Interviewer: The site's only tryptophan sits on a loop, alongside strands rich in aromatic side chains. It belongs to a lipocalin-like domain-containing protein from Hymenobacter, and the binder is a nanobody.

The target sequence is MPRTIYLFLLSLLVFCSACKKEKEEAKPAPALEGRWEYKSTTEYTYDANGKVVSQKESVNPDPYHMDITTTTLTYIDARTNQPESYPSNIKREGDILYFLPGTSTKGQILNLTEHTLTLRYDNRWGNPGAALLYAFDEHYVR

The starting nanobody is QVQLVESGGGLVQPGRSLRLSCAASGYSIKYHPAAWYRQAPGKQRELVASIFSSGTAAYADSVKGRFTISRDNGKNTVYLQMNSLKPEDTAVYYCNVGPGLYWGQGTQVTVSS

This is the structural model for those sequences.
Amino acid sequence: MPRTIYLFLLSLLVFCSACKKEKEEAKPAPALEGRWEYKSTTEYTYDANGKVVSQKESVNPDPYHMDITTTTLTYIDARTNQPESYPSNIKREGDILYFLPGTSTKGQILNLTEHTLTLRYDNRWGNPGAALLYAFDEHYVR
Amino acid sequence: QVQLVESGGGLVQPGRSLRLSCAASGYSIKYHPAAWYRQAPGKQRELVASIFSSGTAAYADSVKGRFTISRDNGKNTVYLQMNSLKPEDTAVYYCNVGPGLYWGQGTQVTVSS
Repeated sequence: MPRTIYLFLLSLLVFCSACKKEKEEAKPAPALEGRWEYKSTTEYTYDANGKVVSQKESVNPDPYHMDITTTTLTYIDARTNQPESYPSNIKREGDILYFLPGTSTKGQILNLTEHTLTLRYDNRWGNPGAALLYAFDEHYVR
Repeated sequence: QVQLVESGGGLVQPGRSLRLSCAASGYSIKYHPAAWYRQAPGKQRELVASIFSSGTAAYADSVKGRFTISRDNGKNTVYLQMNSLKPEDTAVYYCNVGPGLYWGQGTQVTVSS
């Protein structure tokens, strides 16, 4: 009997871990909107068979922020705090961020927390008939 | 608003060179990758070359060793140096800046004798 009781207690400890995981999943969804500080880029290139042939971490030497509202995305020079372009019109649908007008130009939200954002682009999003040649992940913090 | 203007196209003989330029206004290119695409009559548009903001470049197999993409962030301009041109390179060439976001109107390259 004591060994059976011990096994049940182990099962309860496993359920506690699941409860903690469930509690973390219940947190409010982090907002995409806000000012994001650019940190780095992961660059991918591909061969003709779609296999990654290089993966390189890089940092754009020009510091910038990305200001996101519900309908716009604007790049801001971090040194001058001035916009470097007209705002792009955007629409979010789940993990996809569309750049309007139309639906052919888009990025994918790979990661979004209260303090981190990763946006994935590749050469086929905007040209879906193209062979995959490159992709990149832009990494942001706030 | 945002404009990308391609220039430098023309009619040339096989084996010759051309340099294409893509001048951007209303949008800073320095934060973004840029690319050159081309479209021949009756064909789908194809990616020719890309350049990351880091300066790392990637090329379609058909142009490797002959074409070079570059950028000058100070002039807000992207270039495509096209050497050893072949008739198969005949197309309208388009530049693209951002993650597929902005496109130019195109410049015609014709390679024939």

How do they meet?

Designer: All structures and binding effects here are computed, not measured. Numbering runs sequentially along each chain, with no antibody scheme. The nanobody's CDR1 lies against target Y64, Y75 and the E84 to Y86 loop, with binder K30 forming salt bridges to target D77 and E84. CDR2 meets target E43, Y134 and F136, while CDR3 reaches target F99, T105 and Y121.

Interviewer: Is the first candidate, A58L in CDR2, expected to keep, gain or lose binding?

Designer: It is likely to gain, and it becomes the baseline. The alanine only grazes target T45 and L133, whereas leucine rests against T45 and Y134. The longer hydrophobic side chain probably fills spare room, outweighing the loss of some framework contacts.

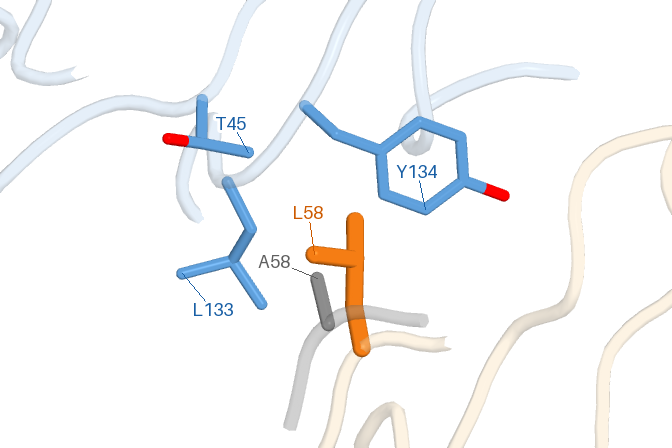
A58L near target T45, L133 and Y134, with the old side chain gray, the new one orange and target residues blue. The close-ups each come from a single predicted structure, whose polar contacts are dashed; the text follows the consensus of the predictions, so the two can differ.

Interviewer: Does P33F/F52L undermine what the baseline does well?

Designer: No, it is predicted to keep pace, so the baseline stays. In CDR1, F33 adds target Y121 and W125 to proline's contact with F136. In CDR2, L52 retains target E43, Y134 and F136. A gain at one position may offset a loss at the other, but the pair cannot tell us.

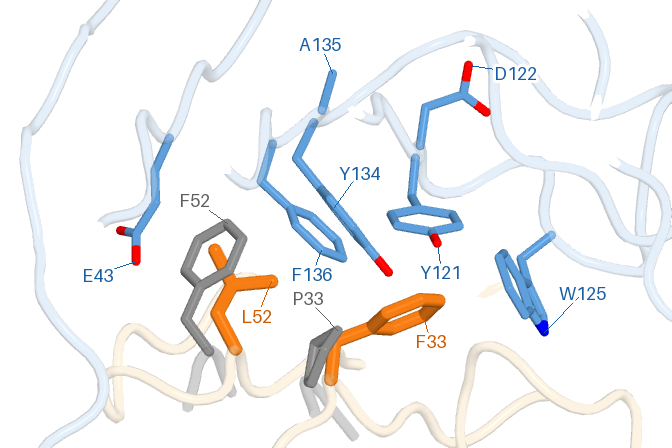
P33F/F52L with target E43, Y121, W125, Y134 and F136.

Interviewer: Suppose we introduce Y27F in CDR1. What happens to binding?

Designer: Predicted binding decreases. Both rings lie against target S85, but nearby, binder S28 loses a backbone hydrogen bond to S85 and binder Y31 loses its bond to target E84. The tyrosine hydroxyl may help position the loop.

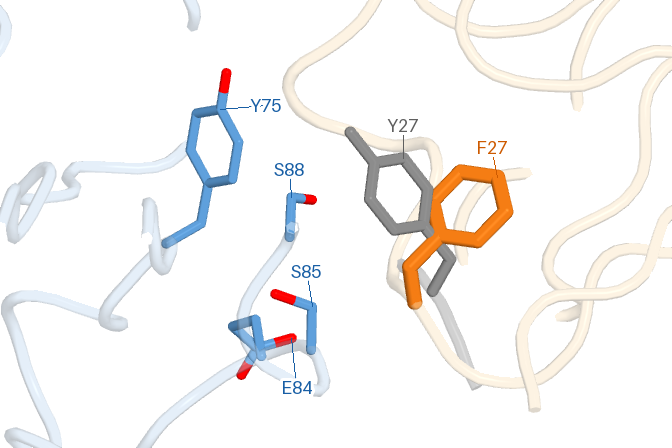
Y27F with target Y75, E84, S85 and S88.

Interviewer: Before F52I goes on an order sheet, does it hurt binding?

Designer: Yes, binding is expected to suffer. Isoleucine reaches the same target residues, E43, Y134 and F136, so the contacts alone don't explain it. A branched side chain may fit that aromatic surface less well than a flat ring.

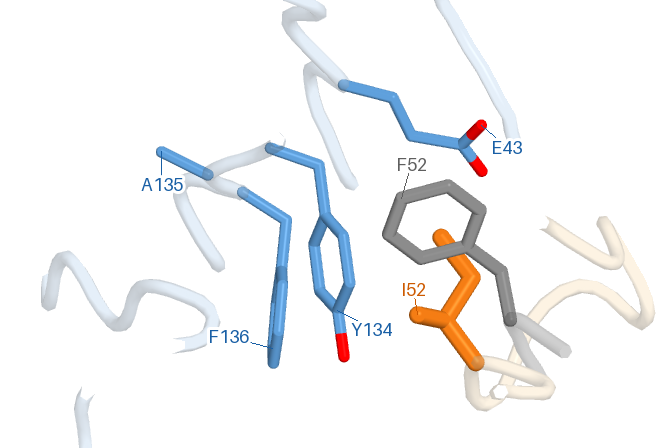
F52I with target E43, Y134 and F136.

Interviewer: Should F52V keep, gain or lose binding?

Designer: It is likely to lose. Valine still touches target E43 and F136 but no longer reaches Y134, which suggests it is too small to span the patch.

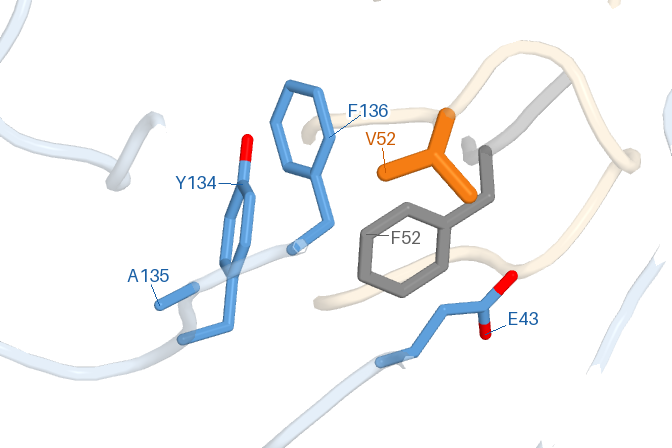
F52V with target E43, Y134 and F136.

Interviewer: Does T56N/G98N undermine the baseline?

Designer: No, it holds level in the predictions and is not carried forward. In CDR2, N56 keeps threonine's hydrogen bond to target K56, leans against that lysine and adds a bond to E43. In CDR3, N98 just brushes target Y75, where glycine has no stable contact. These additions bring no net benefit.

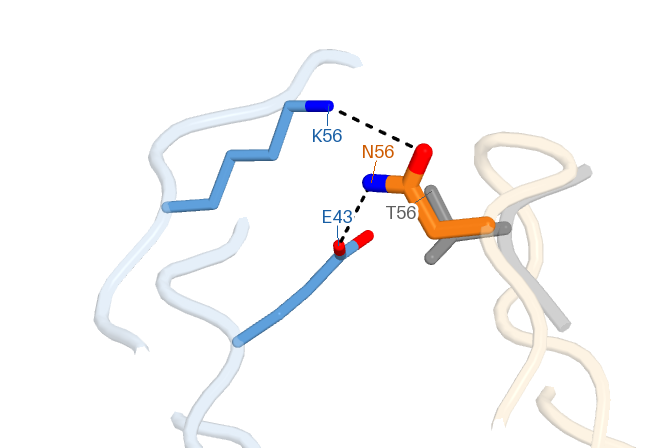
T56N with target E43 and K56.

Interviewer: If we introduce G26N/H32A, both in CDR1, what happens?

Designer: Modelled binding falls sharply. N26 keeps the backbone hydrogen bond to target Y86, while A32 gives up histidine's contact with target Y75. That lost ring contact is the visible suspect, but replacing glycine could also strain the loop, and neither mutation is tested alone.

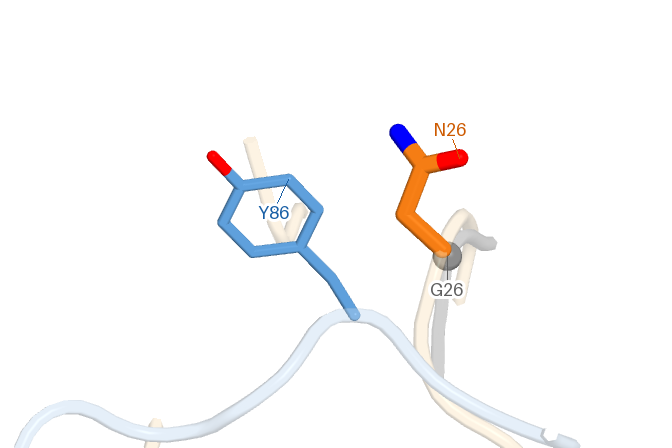
G26N with target Y86.

Interviewer: Would Y31F/G98D hurt binding?

Designer: Yes, it is predicted to weaken. F31 retains target D62, Y64 and Y75, but without the hydroxyl it can only lie against E84 instead of hydrogen bonding to it. D98, like glycine, finds no lasting partner. Either the missing hydroxyl or an unpaired charge could be responsible.

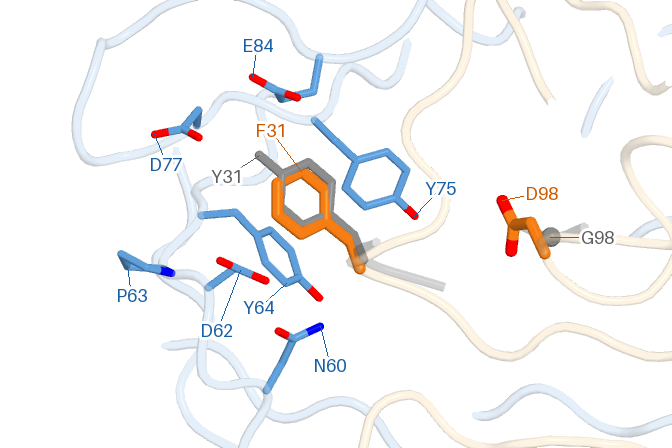
Y31F/G98D with target D62, Y64, Y75, D77 and E84.

Interviewer: What is expected of S50D/L101V: keep, gain or lose?

Designer: It is likely to keep binding, and the baseline stands. In CDR2, D50 adds a hydrogen bond to serine's contact with target Y134. In CDR3, V101 touches target F99 as well as T105, which the leucine already meets. Meanwhile binder S28 loses its backbone bond to target E84, so the changes may cancel.

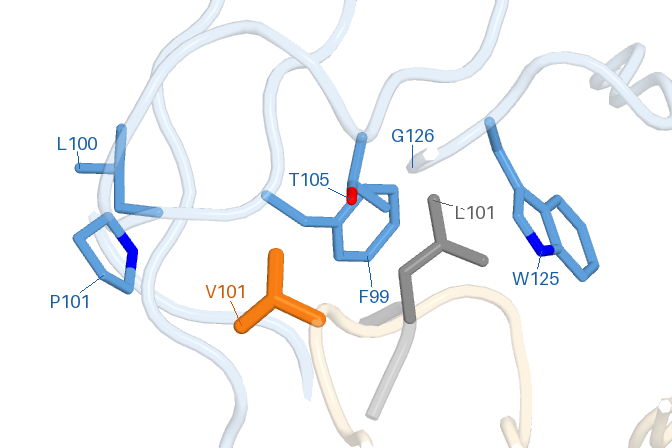
L101V with target F99, T105 and W125.

Interviewer: Does F52N undermine the baseline?

Designer: Yes, severely, by the prediction. Asparagine hydrogen bonds to target E43 but abandons Y134 and F136. Binder S54 also loses its bond to E43, and binder G26 its backbone bond to target Y86. A small polar group appears to be a poor substitute for a ring covering aromatic surface.

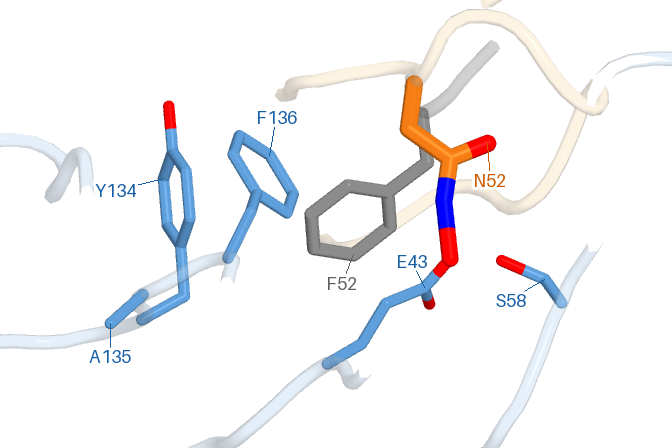
F52N with target E43, Y134 and F136.

Interviewer: Say we introduce S54V in CDR2. What happens to binding?

Designer: It is expected to decrease. Serine hydrogen bonds to target E43, which a valine side chain cannot do, and valine settles against target S58 instead. The carboxylate probably needs a polar partner here.

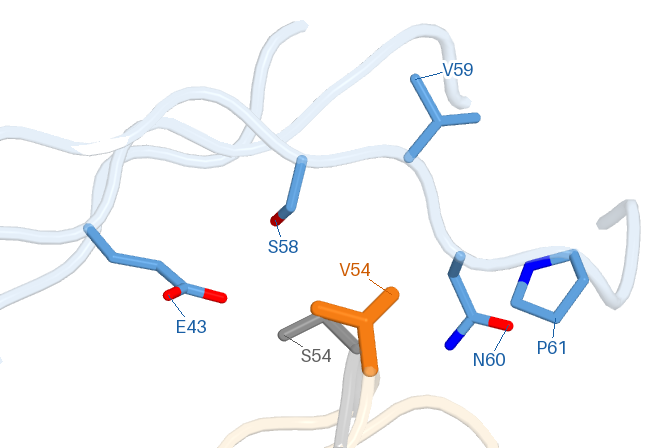
S54V with target E43, S58 and N60.

Interviewer: Before ordering H32F, should I expect it to hurt?

Designer: Yes, predicted binding suffers. Both rings contact target Y75, so no lost contact accounts for it. Histidine's smaller size or its polarity may suit this spot better.

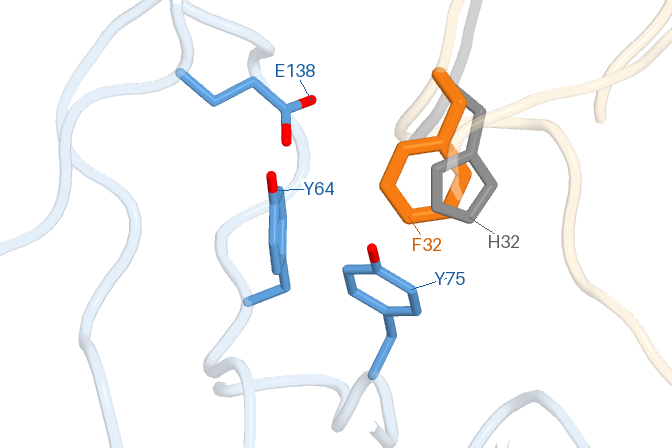
H32F with target Y64, Y75 and E138.

Interviewer: Is T56S/L101N likely to keep, gain or lose binding?

Designer: Likely to keep it, leaving the baseline unchanged. S56 preserves the hydrogen bond to target K56. N101 stays against target T105, now hydrogen bonding to it, and also reaches W125, the loop tryptophan. Position 101 seems to tolerate a polar side chain, at least in this pairing.

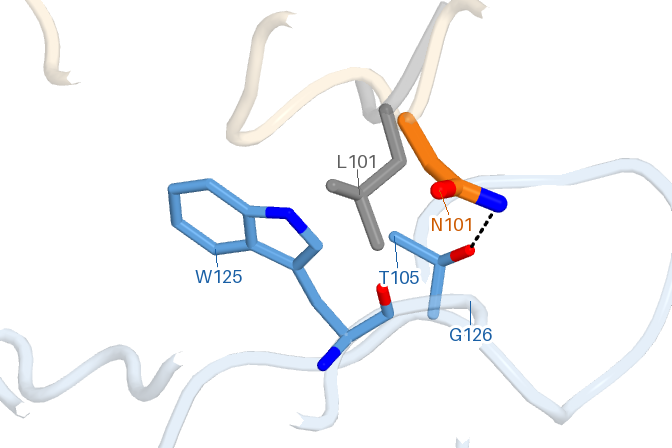
L101N with target T105, W125 and G126.

Interviewer: Does A35W, at the end of CDR1, undermine the baseline?

Designer: Yes, it is predicted to bind less well. Alanine skims target Y134, and tryptophan, for all its bulk, only skims F136. Binder L47 loses target L133, and binder Y31 loses its bond to target E84. The large ring may disturb the fit while adding little contact.

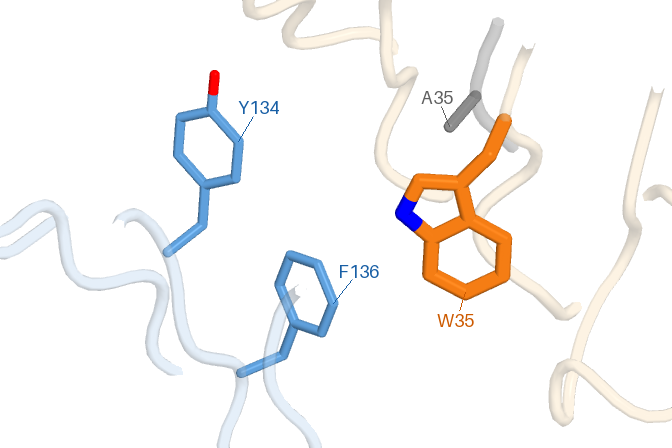
A35W with target Y134 and F136.

Interviewer: What happens if we introduce P33L/G98N?

Designer: Predicted binding increases, and this candidate becomes the baseline. L33 contacts target Y134 as well as proline's partner F136, and N98 lies against target W125 and F136, where glycine offers nothing. Fuller coverage of the aromatic patch is the likely reason. G98N brings no gain when paired with T56N, but that doesn't prove the leucine acts alone. Binder Y31 loses its bond to target E84 here too, so that bond seems dispensable.

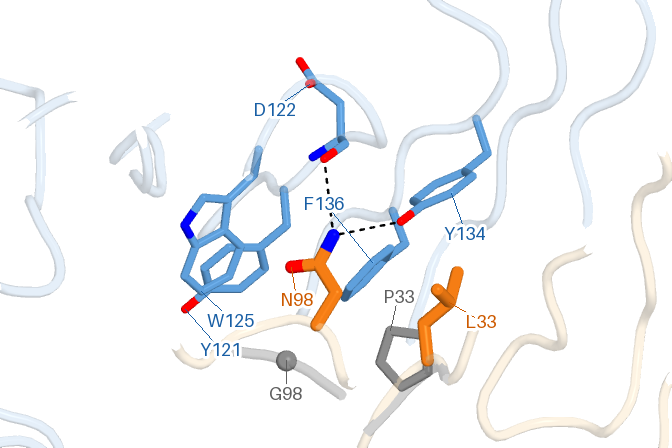
P33L/G98N with target Y121, W125, Y134 and F136.

Interviewer: Would S54Y/L101I hurt binding?

Designer: Yes, it is expected to suffer. Y54 trades the hydrogen bond to target E43 for contact with N60 and P61, while I101 keeps leucine's partners, target F99 and T105. The resemblance to S54V points toward position 54, though the isoleucine may contribute.

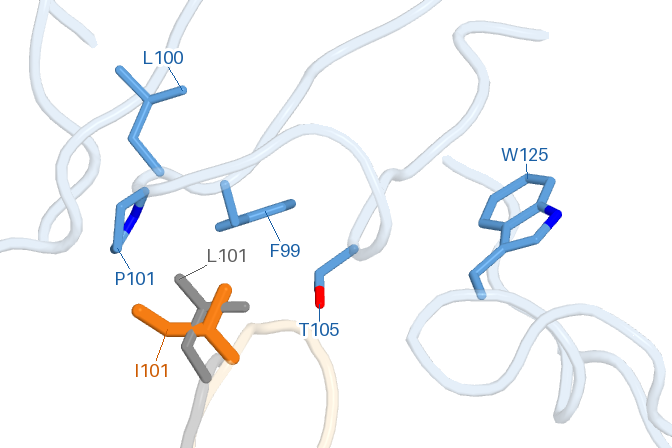
L101I with target F99, T105 and W125.

Interviewer: On this baseline, does F52N keep, gain or lose binding?

Designer: It is likely to lose heavily. The ring's contacts with target E43, T45 and F136 give way to a hydrogen bond with E43, and binder S54 again loses its own bond to that glutamate. The added coverage from positions 33 and 98 apparently cannot replace the phenylalanine.

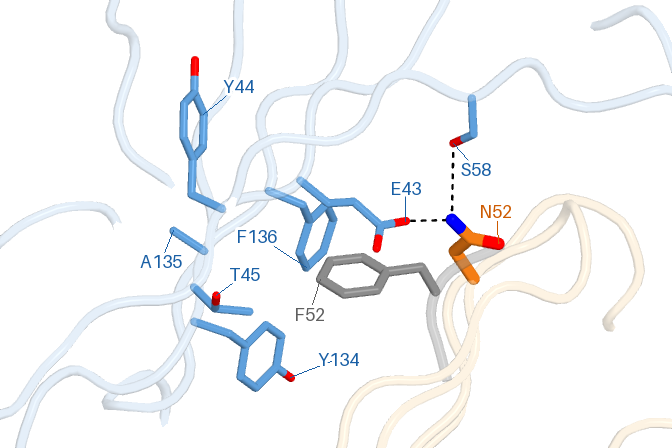
F52N with target E43, T45, Y134 and F136.

Interviewer: Does A57P in CDR2 undermine the baseline?

Designer: No, it is predicted to build on it, and the mutation is kept. Neither alanine nor proline has a stable target contact, so contacts don't explain the gain. Proline restricts the backbone and might steady the stretch carrying binder T56 and L58.

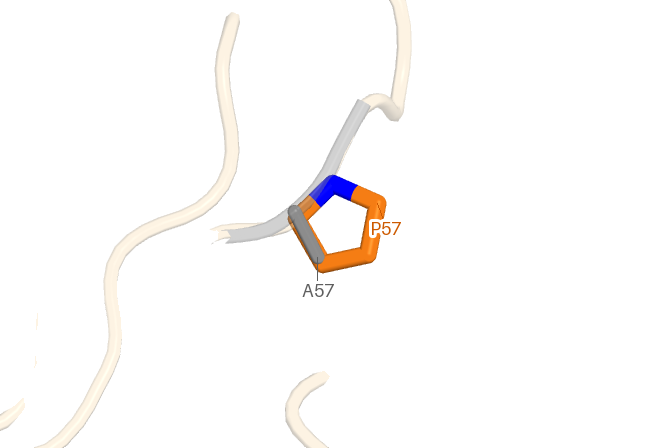
A57P, with no target residue close enough to be drawn.

Interviewer: Which design comes out best overall?

Designer: The one carrying P33L/A57P/A58L/G98N. It is predicted to bind far better than the start, and its interface is modelled with confidence.

Its sequence is QVQLVESGGGLVQPGRSLRLSCAASGYSIKYHLAAWYRQAPGKQRELVASIFSSGTPLYADSVKGRFTISRDNGKNTVYLQMNSLKPEDTAVYYCNVNPGLYWGQGTQVTVSS

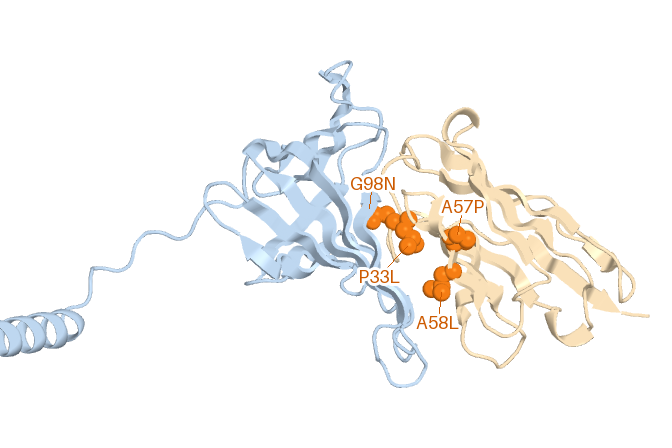
The final complex, with the target pale blue, the binder pale orange and side chains that differ from the start as orange spheres.

Interviewer: So what does this target want from a binder?

Designer: The predictions favor hydrophobic coverage of target T45, L133, Y134 and F136, with phenylalanine at binder position 52, leucine at 58, and leucine at 33 alongside N98. That asparagine has no steady contact in the final model, so its role is uncertain. Proline at 57 seems to help indirectly.

Around that patch they favor polar partners: binder S54 for target E43, and a small hydrogen-bonding residue at 56 for target K56. In CDR1 they favor keeping Y27 against target S85, H32 against target Y75, and Y31 among target D62, Y64 and Y75. The backbone bond from binder G26 to target Y86 remains in the final model, as do the salt bridges from binder K30, though that lysine is never varied. Binder positions 50, 56 and 101 look more forgiving, on the evidence of paired mutations.

The predictions argue against isoleucine, valine and especially asparagine at 52, against giving up the serine at 54, against tryptophan at 35, and against phenylalanine at 27 or 32.